# A nanobody against the helical face of a DUF6998 protein

A glutamate projected from a helix of the target, a DUF6998 domain-containing protein from Alphaproteobacteria, and took hydrogen bonds from both CDR1 and CDR2 of a 119-residue nanobody. All structures here were modeled, so every effect on binding should be read as a prediction rather than a measurement.

Target sequence: MGPDDAFWEDGEWVSWDEIHQQIQYKEWRAKWPNADLSLVPVFEDLISVAEDYFLATGRHLQVYGDIGELYAAITYGIRLHKNFAQGSDGRLGNDHIEVKTIAPMNTKDQTSVKLSGHFNKLLVVNISEEFEISSRMIDRASLPKTSGNILKIRWDDLA

Starting nanobody: ELQLVESGGGLVQAGGSLTVSCAASGDISGIGAMGWSRQAPGKERELVAEISSSGSAKYADTVKGRFTISRDNAKNTLYLQMNSLKPEDTAMYYCAARDLFKPPTWGHWGQGTQVTVSG

Predicted complex (target, then binder):
Amino acid sequence: MGPDDAFWEDGEWVSWDEIHQQIQYKEWRAKWPNADLSLVPVFEDLISVAEDYFLATGRHLQVYGDIGELYAAITYGIRLHKNFAQGSDGRLGNDHIEVKTIAPMNTKDQTSVKLSGHFNKLLVVNISEEFEISSRMIDRASLPKTSGNILKIRWDDLA
Amino acid sequence: ELQLVESGGGLVQAGGSLTVSCAASGDISGIGAMGWSRQAPGKERELVAEISSSGSAKYADTVKGRFTISRDNAKNTLYLQMNSLKPEDTAMYYCAARDLFKPPTWGHWGQGTQVTVSG
């Protein structure tokens, strides 16, 4: 950690990452009480690179699923599982959350979820063509039943 | 709503120093990178410096080595320390912030503070 990564305060070096967490902690907690603020720098870097890559090449990096999961942790406080053998993408209290991301290139604004999965809530994260991010959380019980194992979900059909 | 208020502008002689400040208040949740832009009369707005959520600073070539961007986390205040000022640095200086969830847009701007460098 060099001088560019820290500054001197009250007789101690204070890292810039620690300062950003302190600034965001107070006001961020008012809006998102359960947020994992440690993920904000990673999320910011990743979405910036994804956008820069698209602007430079006209192609999309295959990272929007990861961006959606980071968004979920940052805004809802969903604890992401370290491995995908958990049957869902993460936990929020006693809830098992499946996170599905609609990527910027998805012109139908839809995704699919397996109904055989072990989740009780579905978080749909939408990343628009303009890279604006929004989400909707749905109780599994309110999802329509289908004859198959796969339910297609359109953004506009969510309440 | 997020509000950004600049202060500290003024008249300074060439070769002098000046620090401008930006106080952020209101809904600061969801803010990513912050930065300073400037606009001289008859010229396009120019990004001068920015600092990411990870603490990385970037500078325009025209100010590199002379200007330092920094942040006081206890006061939610962004600073631009300007040294070795030149008449060309005369401009209205604007504080800006990006929405973390709406890149690449500099979606929040202050009203600006005037910096005038006399030669």
């Amino acid at each position: 950690m060099g001088p560019d990564d820290a500054f001197w305060e009250d007789g101690e070096w204070v890292s810039w990452d620690e300062i950003h967490q302190q600034i965001q902690y107070k006001e961020w907690r008012a809006k998102w009480p359960n947020a994992d603020l440690s993920l904000v720098p990673v999320f910011e870097d990743l979405i910036s690179v994804a956008e820069d890559y698209f602007l430079a090449t006209g192609r999309h990096l295959q990272v929007y699923g990861d961006i959606g999961e980071l968004y979920a942790a940052i805004t809802y406080g969903i604890r992401l599982h370290k491995n995908f053998a958990q049957g869902s993408d993460g936990r929020l209290g006693n809830d098992h959350i499946e996170v599905k991301t609609i990527a910027p290139m998805n012109t139908k604004d839809q995704t699919s979820v397996k109904l055989s999965g072990h989740f009780n809530k579905l978080l749909v994260v939408n990343i628009s063509e303009e890279f604006e991010i929004s989400s909707r959380m749905i109780d599994r019980a309110s999802l329509p039943k289908t004859s198959g194992n796969i339910l297609k979900i359109r953004w506009d059909d969510l309440a | 709503e997020l509000q950004l208020v600049e202060s500290g502008g003024g008249l300074v002689q060439a070769g002098g120093s000046l620090t401008v400040s930006c106080a952020a208040s209101g809904d600061i949740s969801g803010i990513g990178a912050m930065g300073w832009s400037r606009q001289a009369p008859g010229k396009e707005r120019e990004l001068v410096a920015e600092i990411s959520s990870s603490g990385s600073a970037k500078y325009a070539d025209t100010v590199k080595g002379r200007f330092t961007i920094s942040r006081d986390n206890a006061k939610n205040t962004l600073y631009l320390q300007m040294n070795s000022l030149k008449p060309e640095d005369t401009a209205m200086y604007y504080c800006a912030a990006r929405d973390l969830f709406k890149p690449p847009t500099w979606g929040h701007w202050g009203q600006g503070t005037q910096v005038t460098v006399s030669g």

Numbering is sequential along each chain, not by an antibody scheme. The glutamate, Glu44, was held by the binder's Ala33 and Ser53. In CDR3, Leu100 and Phe101 lay against a largely hydrophobic surface around the target's Phe43. This design served as the first lead.

## The CDR3 contact surface

F101L with P104N, applied to this binder, yielded a far looser predicted binder. Phe101 had rested against the target's Trp32, Phe43, Tyr71 and Thr75 and paired its backbone with that of Ile133, while Pro104 had touched target Glu51. The variant could not be placed reliably. Loss of the aromatic ring was a plausible cause, but the substitutions were not separated.

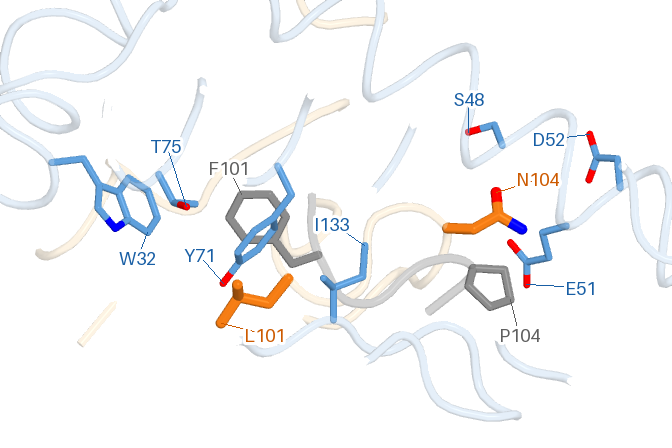
F101L and P104N are overlaid on the earlier pose near target Trp32, Glu51 and Tyr71, with old side chains gray, new ones orange and target residues blue. Throughout, dashed lines are the polar contacts of just the one model drawn; the discussion ignores those that don't recur across predictions.

## The helix bearing Glu44 and Asp45

Introducing S53L raised predicted binding. This CDR2 position gave up its side-chain hydrogen bond to the target's Glu44 but kept the backbone one, and leucine settled against target Pro41 and Glu44. Added nonpolar contact probably outweighed the lost bond. The binder's Ser54 also gained a hydrogen bond to target Asp45, and Pro104 reached target Glu130. This variant became the current lead.

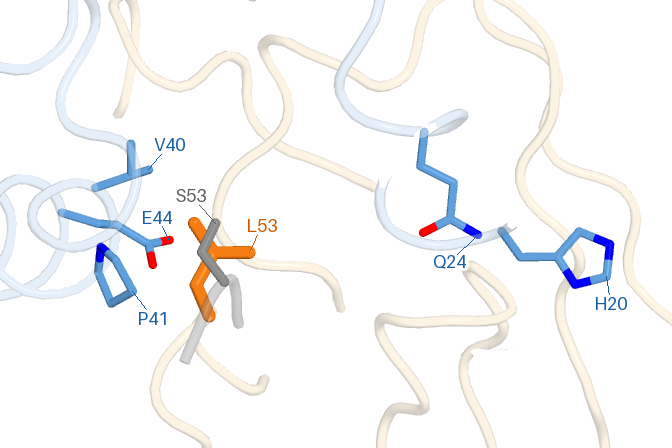
S53L is shown beside target Val40, Pro41 and Glu44.

Relative to the current lead, S54K seemed to disfavor complex formation strongly in the model. It removed the hydroxyl bonded to the target's Asp45. Lysine might have paired with that carboxylate, but no dependable complex emerged, suggesting that fit mattered more than complementary charge.

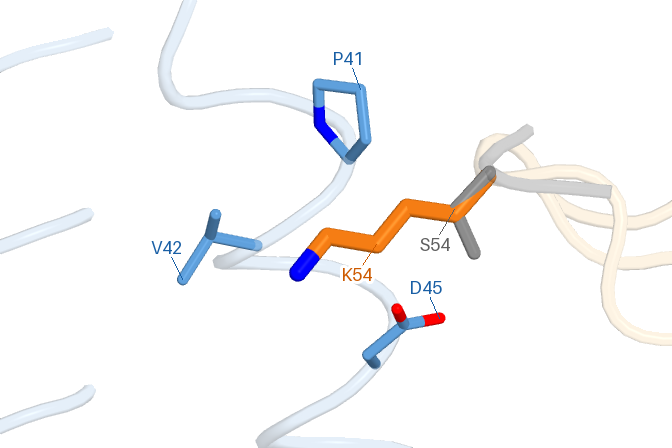
S54K is overlaid on the earlier pose beside target Pro41, Val42 and Asp45.

L100D, applied to the current lead, gave a much weaker predicted binder. The CDR3 leucine had nestled among the target's Trp28, Val40, Phe43 and Glu44. Aspartate could not be positioned with confidence, presumably because it would bury a charge in a nonpolar patch beside another acid.

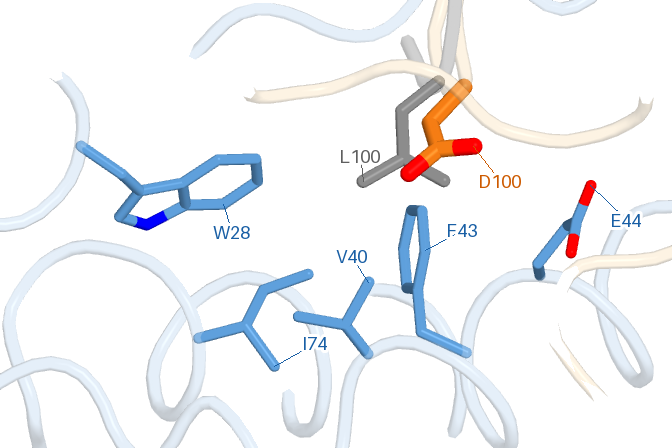
L100D is overlaid on the earlier pose among target Trp28, Val40, Phe43 and Glu44.

Introducing S54N sharply lowered predicted binding and left the binder's placement uncertain. Asparagine can donate hydrogen bonds, but its larger amide apparently could not reproduce serine's approach to the target's Asp45.

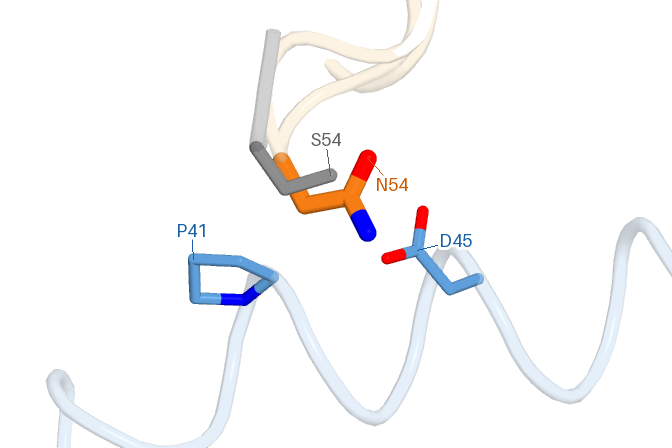
S54N is overlaid on the earlier pose beside target Pro41 and Asp45.

## The flanks at Trp28 and Glu51

Relative to the current lead, S29Y with P104N was predicted to favor complex formation. In CDR1, serine had touched only the target's Trp28, whereas tyrosine also met Glu27 and Lys31 and hydrogen-bonded to Trp32. In CDR3, asparagine replaced proline's packing against target Glu51, Glu130 and Phe131 with hydrogen bonds to Glu51 and the Glu130 backbone. The binder's Phe101 gained packing against target Ile133, while Pro103 left target Ile47.

Both substitutions entered the current lead, though neither could be credited alone. Because P104N was accommodated here, F101L became the likelier culprit in the first variant.

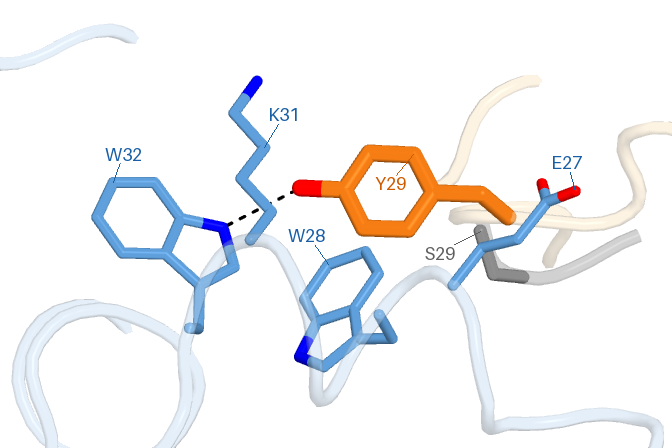
S29Y is shown with target Glu27, Trp28, Lys31 and Trp32.

N104R, applied to this lead, yielded a binder of about equal predicted strength. Arginine traded asparagine's hydrogen bonds for a salt bridge to the target's Glu51 and packing against Glu51, Glu130 and Phe131. The binder's Asn73 also lost a backbone hydrogen bond to target Gln24. Gains and losses apparently balanced, and Asn104 stayed.

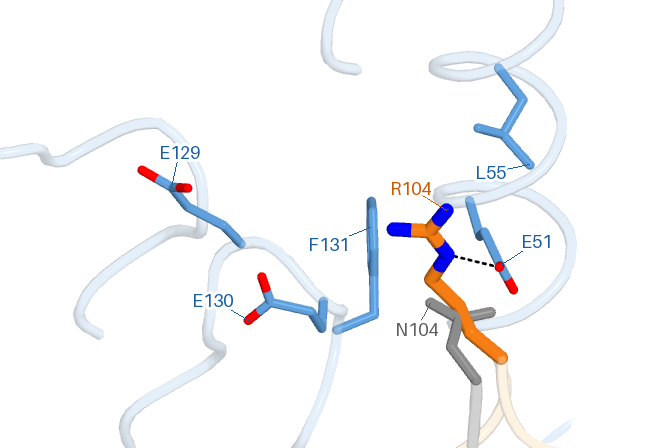
N104R is shown with target Glu51, Glu130 and Phe131.

Introducing F101M with P103H lowered predicted binding. Methionine kept the target's Phe43, Tyr71 and Ile74 and picked up Trp32, but lost Trp28, Thr75 and Ile133, including the backbone pairing. Histidine retained proline's contact with target Phe131, added Ile47, Ser48 and Ile133, and hydrogen-bonded to Glu51, which lost its bond to the binder's Asn104. The new contacts seemingly did not repay these losses, and the pair was set aside.

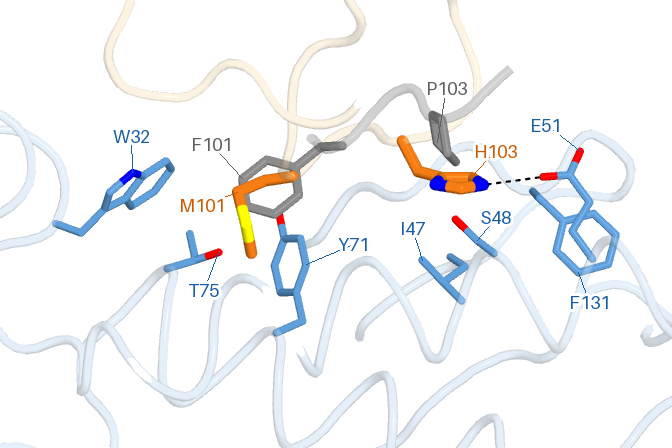
F101M and P103H are shown with target Trp32, Ile47, Glu51, Tyr71 and Phe131.

Relative to the current lead, Y29V with A33S seemed to leave modeled complex formation about unchanged. Valine still touched the target's Glu27 and Trp28 but lacked tyrosine's contacts with Lys31 and Trp32. Ser33 added a side-chain hydrogen bond to target Glu44 alongside the backbone one, and Leu100 slipped away from target Val40. The substitutions may have been neutral or may have offset each other, and neither was kept.

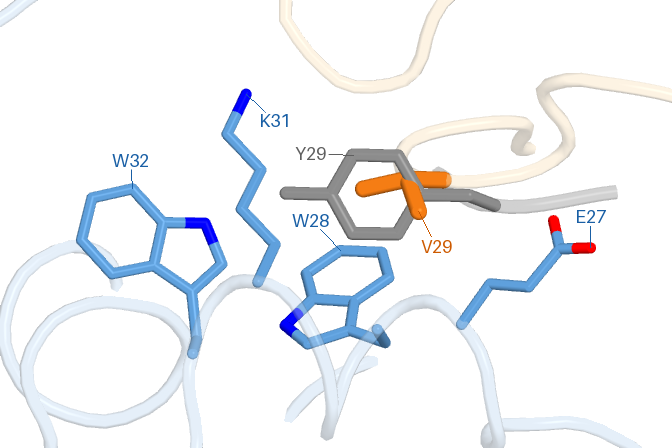
Y29V is shown with target Glu27, Trp28, Lys31 and Trp32.

Y29K with P103V, applied to the current lead, yielded a far looser predicted binder. Tyr29 had lain along the target's Glu27, Trp28 and Lys31, and Pro103 against target Phe131. Lysine may have been repelled by Lys31, or CDR3 may have needed proline's rigidity, but there was no trustworthy structure to decide the matter.

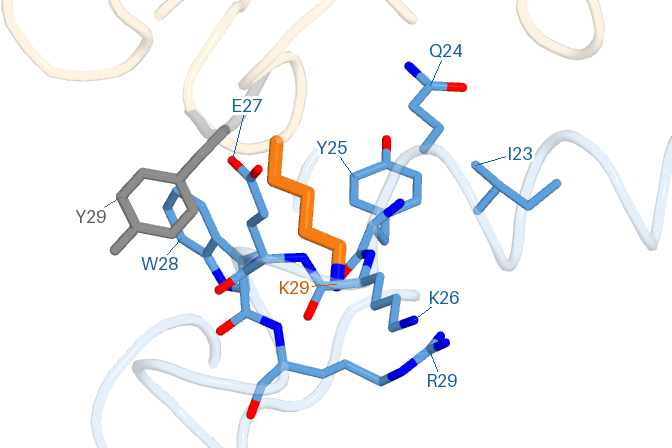
Y29K is overlaid on the earlier pose near target Gln24, Tyr25, Glu27 and Trp28.

## The acidic edge and the hydrophobic patch

Introducing S54D greatly lowered predicted binding, and no reliable arrangement was found. A carboxylate replaced the hydroxyl that had bonded to the target's Asp45. Repulsion probably contributed, but since lysine and asparagine had also fared badly, a need for serine's small size and geometry better explained the whole set.

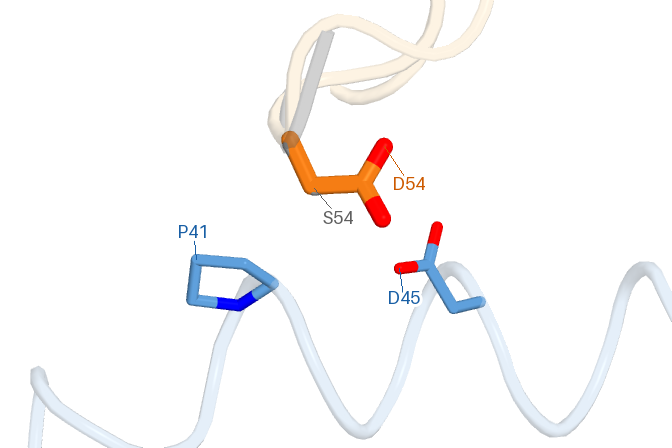
S54D is overlaid on the earlier pose beside target Pro41 and Asp45.

Relative to the current lead, G30F with L100V was predicted to favor complex formation strongly. Gly30 in CDR1 had only grazed the target's Trp28, whereas phenylalanine reached Trp28, Trp32, Leu37, Ile74 and Thr75. The shorter Val100 gave up target Trp28 while keeping Val40, Phe43 and Glu44. The ring plausibly filled hydrophobic space that valine helped to open, although neither substitution was tested alone.

The nanobody also shifted. Its Tyr29 moved from target Glu27 to Tyr25 and Leu37, Leu53 gained target Val40, and Ile28 left target Gln24. The binder's Asp27 no longer sat near the like charge of target Glu27. Both substitutions were carried forward.

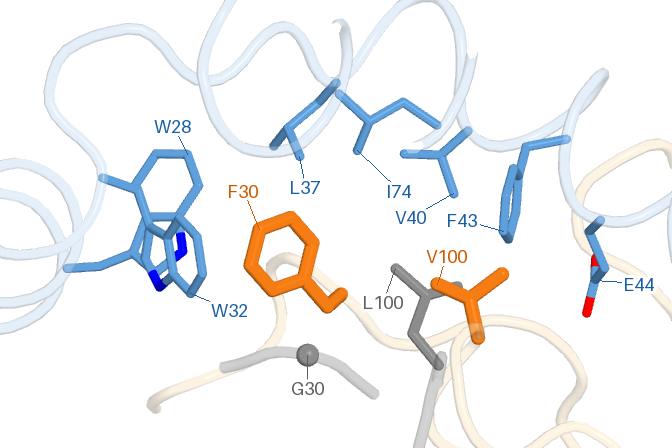
G30F and L100V are shown among target Trp28, Trp32, Leu37, Val40, Phe43 and Ile74.

F30L with S52R, applied to this new lead, yielded a roughly equivalent predicted binder. Of phenylalanine's partners on the target, leucine retained only Trp28. In CDR2, where Ser52 had scarcely reached the target, arginine lay against Glu44 and Ser48 and formed a salt bridge with Asp45. The binder's Lys58 also paired with target Asp52. Electrostatic gains may have compensated for lost packing, and the current lead stood.

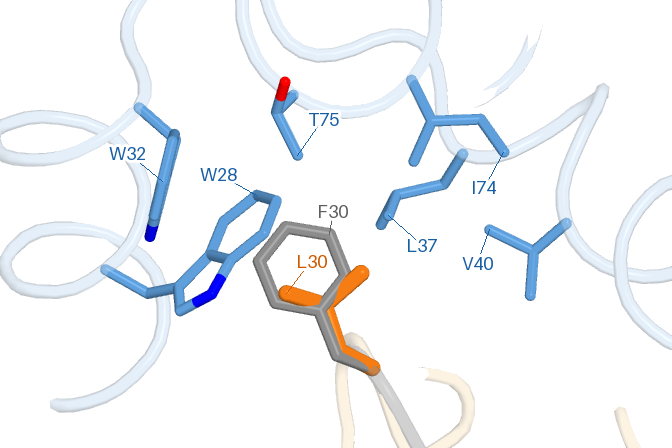
F30L is shown with target Trp28, Trp32, Leu37, Ile74 and Thr75.

Introducing Y29S with F101G lowered predicted binding steeply, leaving no credible bound structure. The binder lost one ring that had met the target's Tyr25, Trp28 and Leu37, and another that had met Phe43, Tyr71, Thr75 and Ile133. Earlier leads had carried Ser29, so stripping the side chain from position 101 was probably the greater loss.

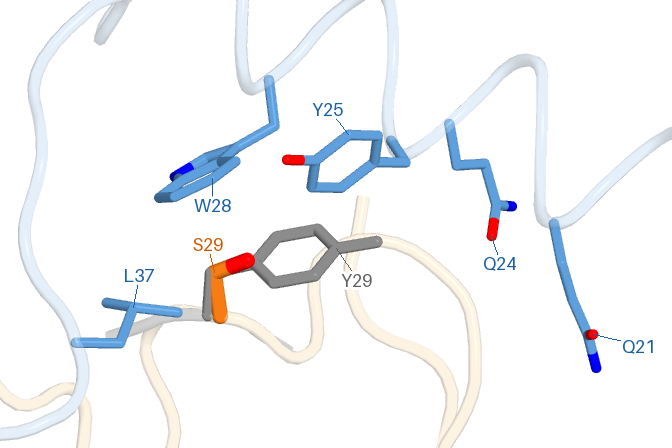
Y29S is overlaid on the earlier pose near target Tyr25, Trp28 and Leu37.

Relative to the current lead, G32N with F101L seemed to disfavor complex formation strongly, and the modeled placement was unreliable. Gly32 in CDR1 had just brushed the target's Glu44, so asparagine might have crowded that spot or strained the loop. Leucine again removed the ring beside target Phe43 and Tyr71. Either substitution could have been responsible, though every variant lacking Phe101 had ranked lower.

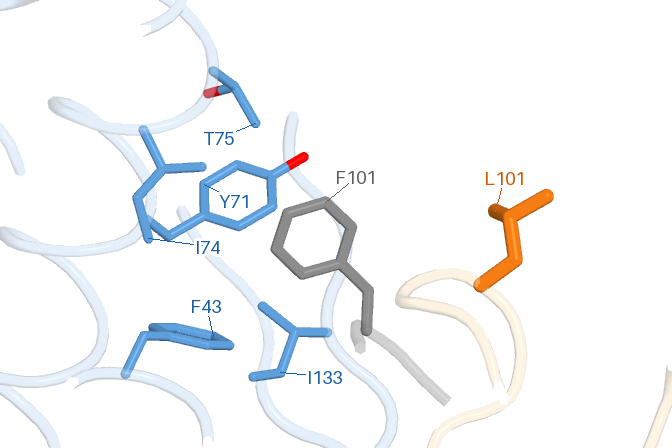
F101L is overlaid on the earlier pose among target Phe43, Tyr71, Thr75 and Ile133.

## The assembled interface

The best design of the series carried S29Y, G30F, S53L, L100V and P104N, and was predicted to bind far better than the start, through a confidently modeled interface.

Final nanobody: ELQLVESGGGLVQAGGSLTVSCAASGDIYFIGAMGWSRQAPGKERELVAEISLSGSAKYADTVKGRFTISRDNAKNTLYLQMNSLKPEDTAMYYCAARDVFKPNTWGHWGQGTQVTVSG

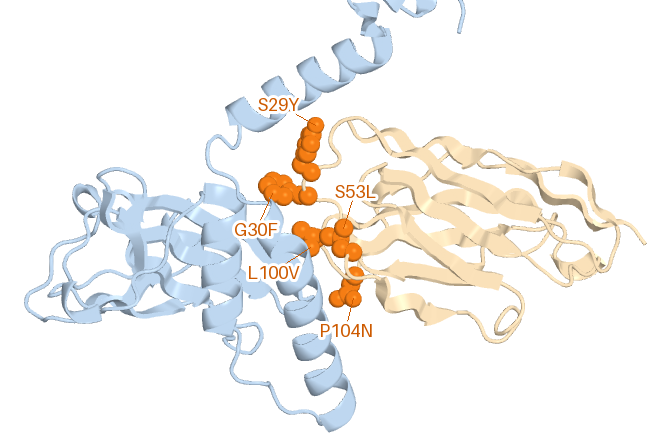
The whole final complex is shown with the target pale blue, the binder pale orange and the side chains that differ from the start as orange spheres.

The predictions favored a binder with a hydrophobic center: Phe30 against the target's Trp28 and Trp32, a nonpolar residue such as Val100 against target Val40 and Phe43, and Phe101 beside target Phe43 and Tyr71, its backbone paired with Ile133. The binder's Leu53 and Tyr29 extended this packing, although valine was tolerated at 29 in combination with Ser33.

Around that center, they favored well-placed hydrogen bonds to the target's acids, from the backbones of binder residues 33 and 53 to Glu44, from the small Ser54 to Asp45, and from Asn104 to Glu51 and the Glu130 backbone. Variants with added salt bridges only matched the lead of the time. The predictions argued most directly against larger side chains at binder position 54 and an acid at 100 and, from paired substitutions alone, against giving up the aromatic ring at 101.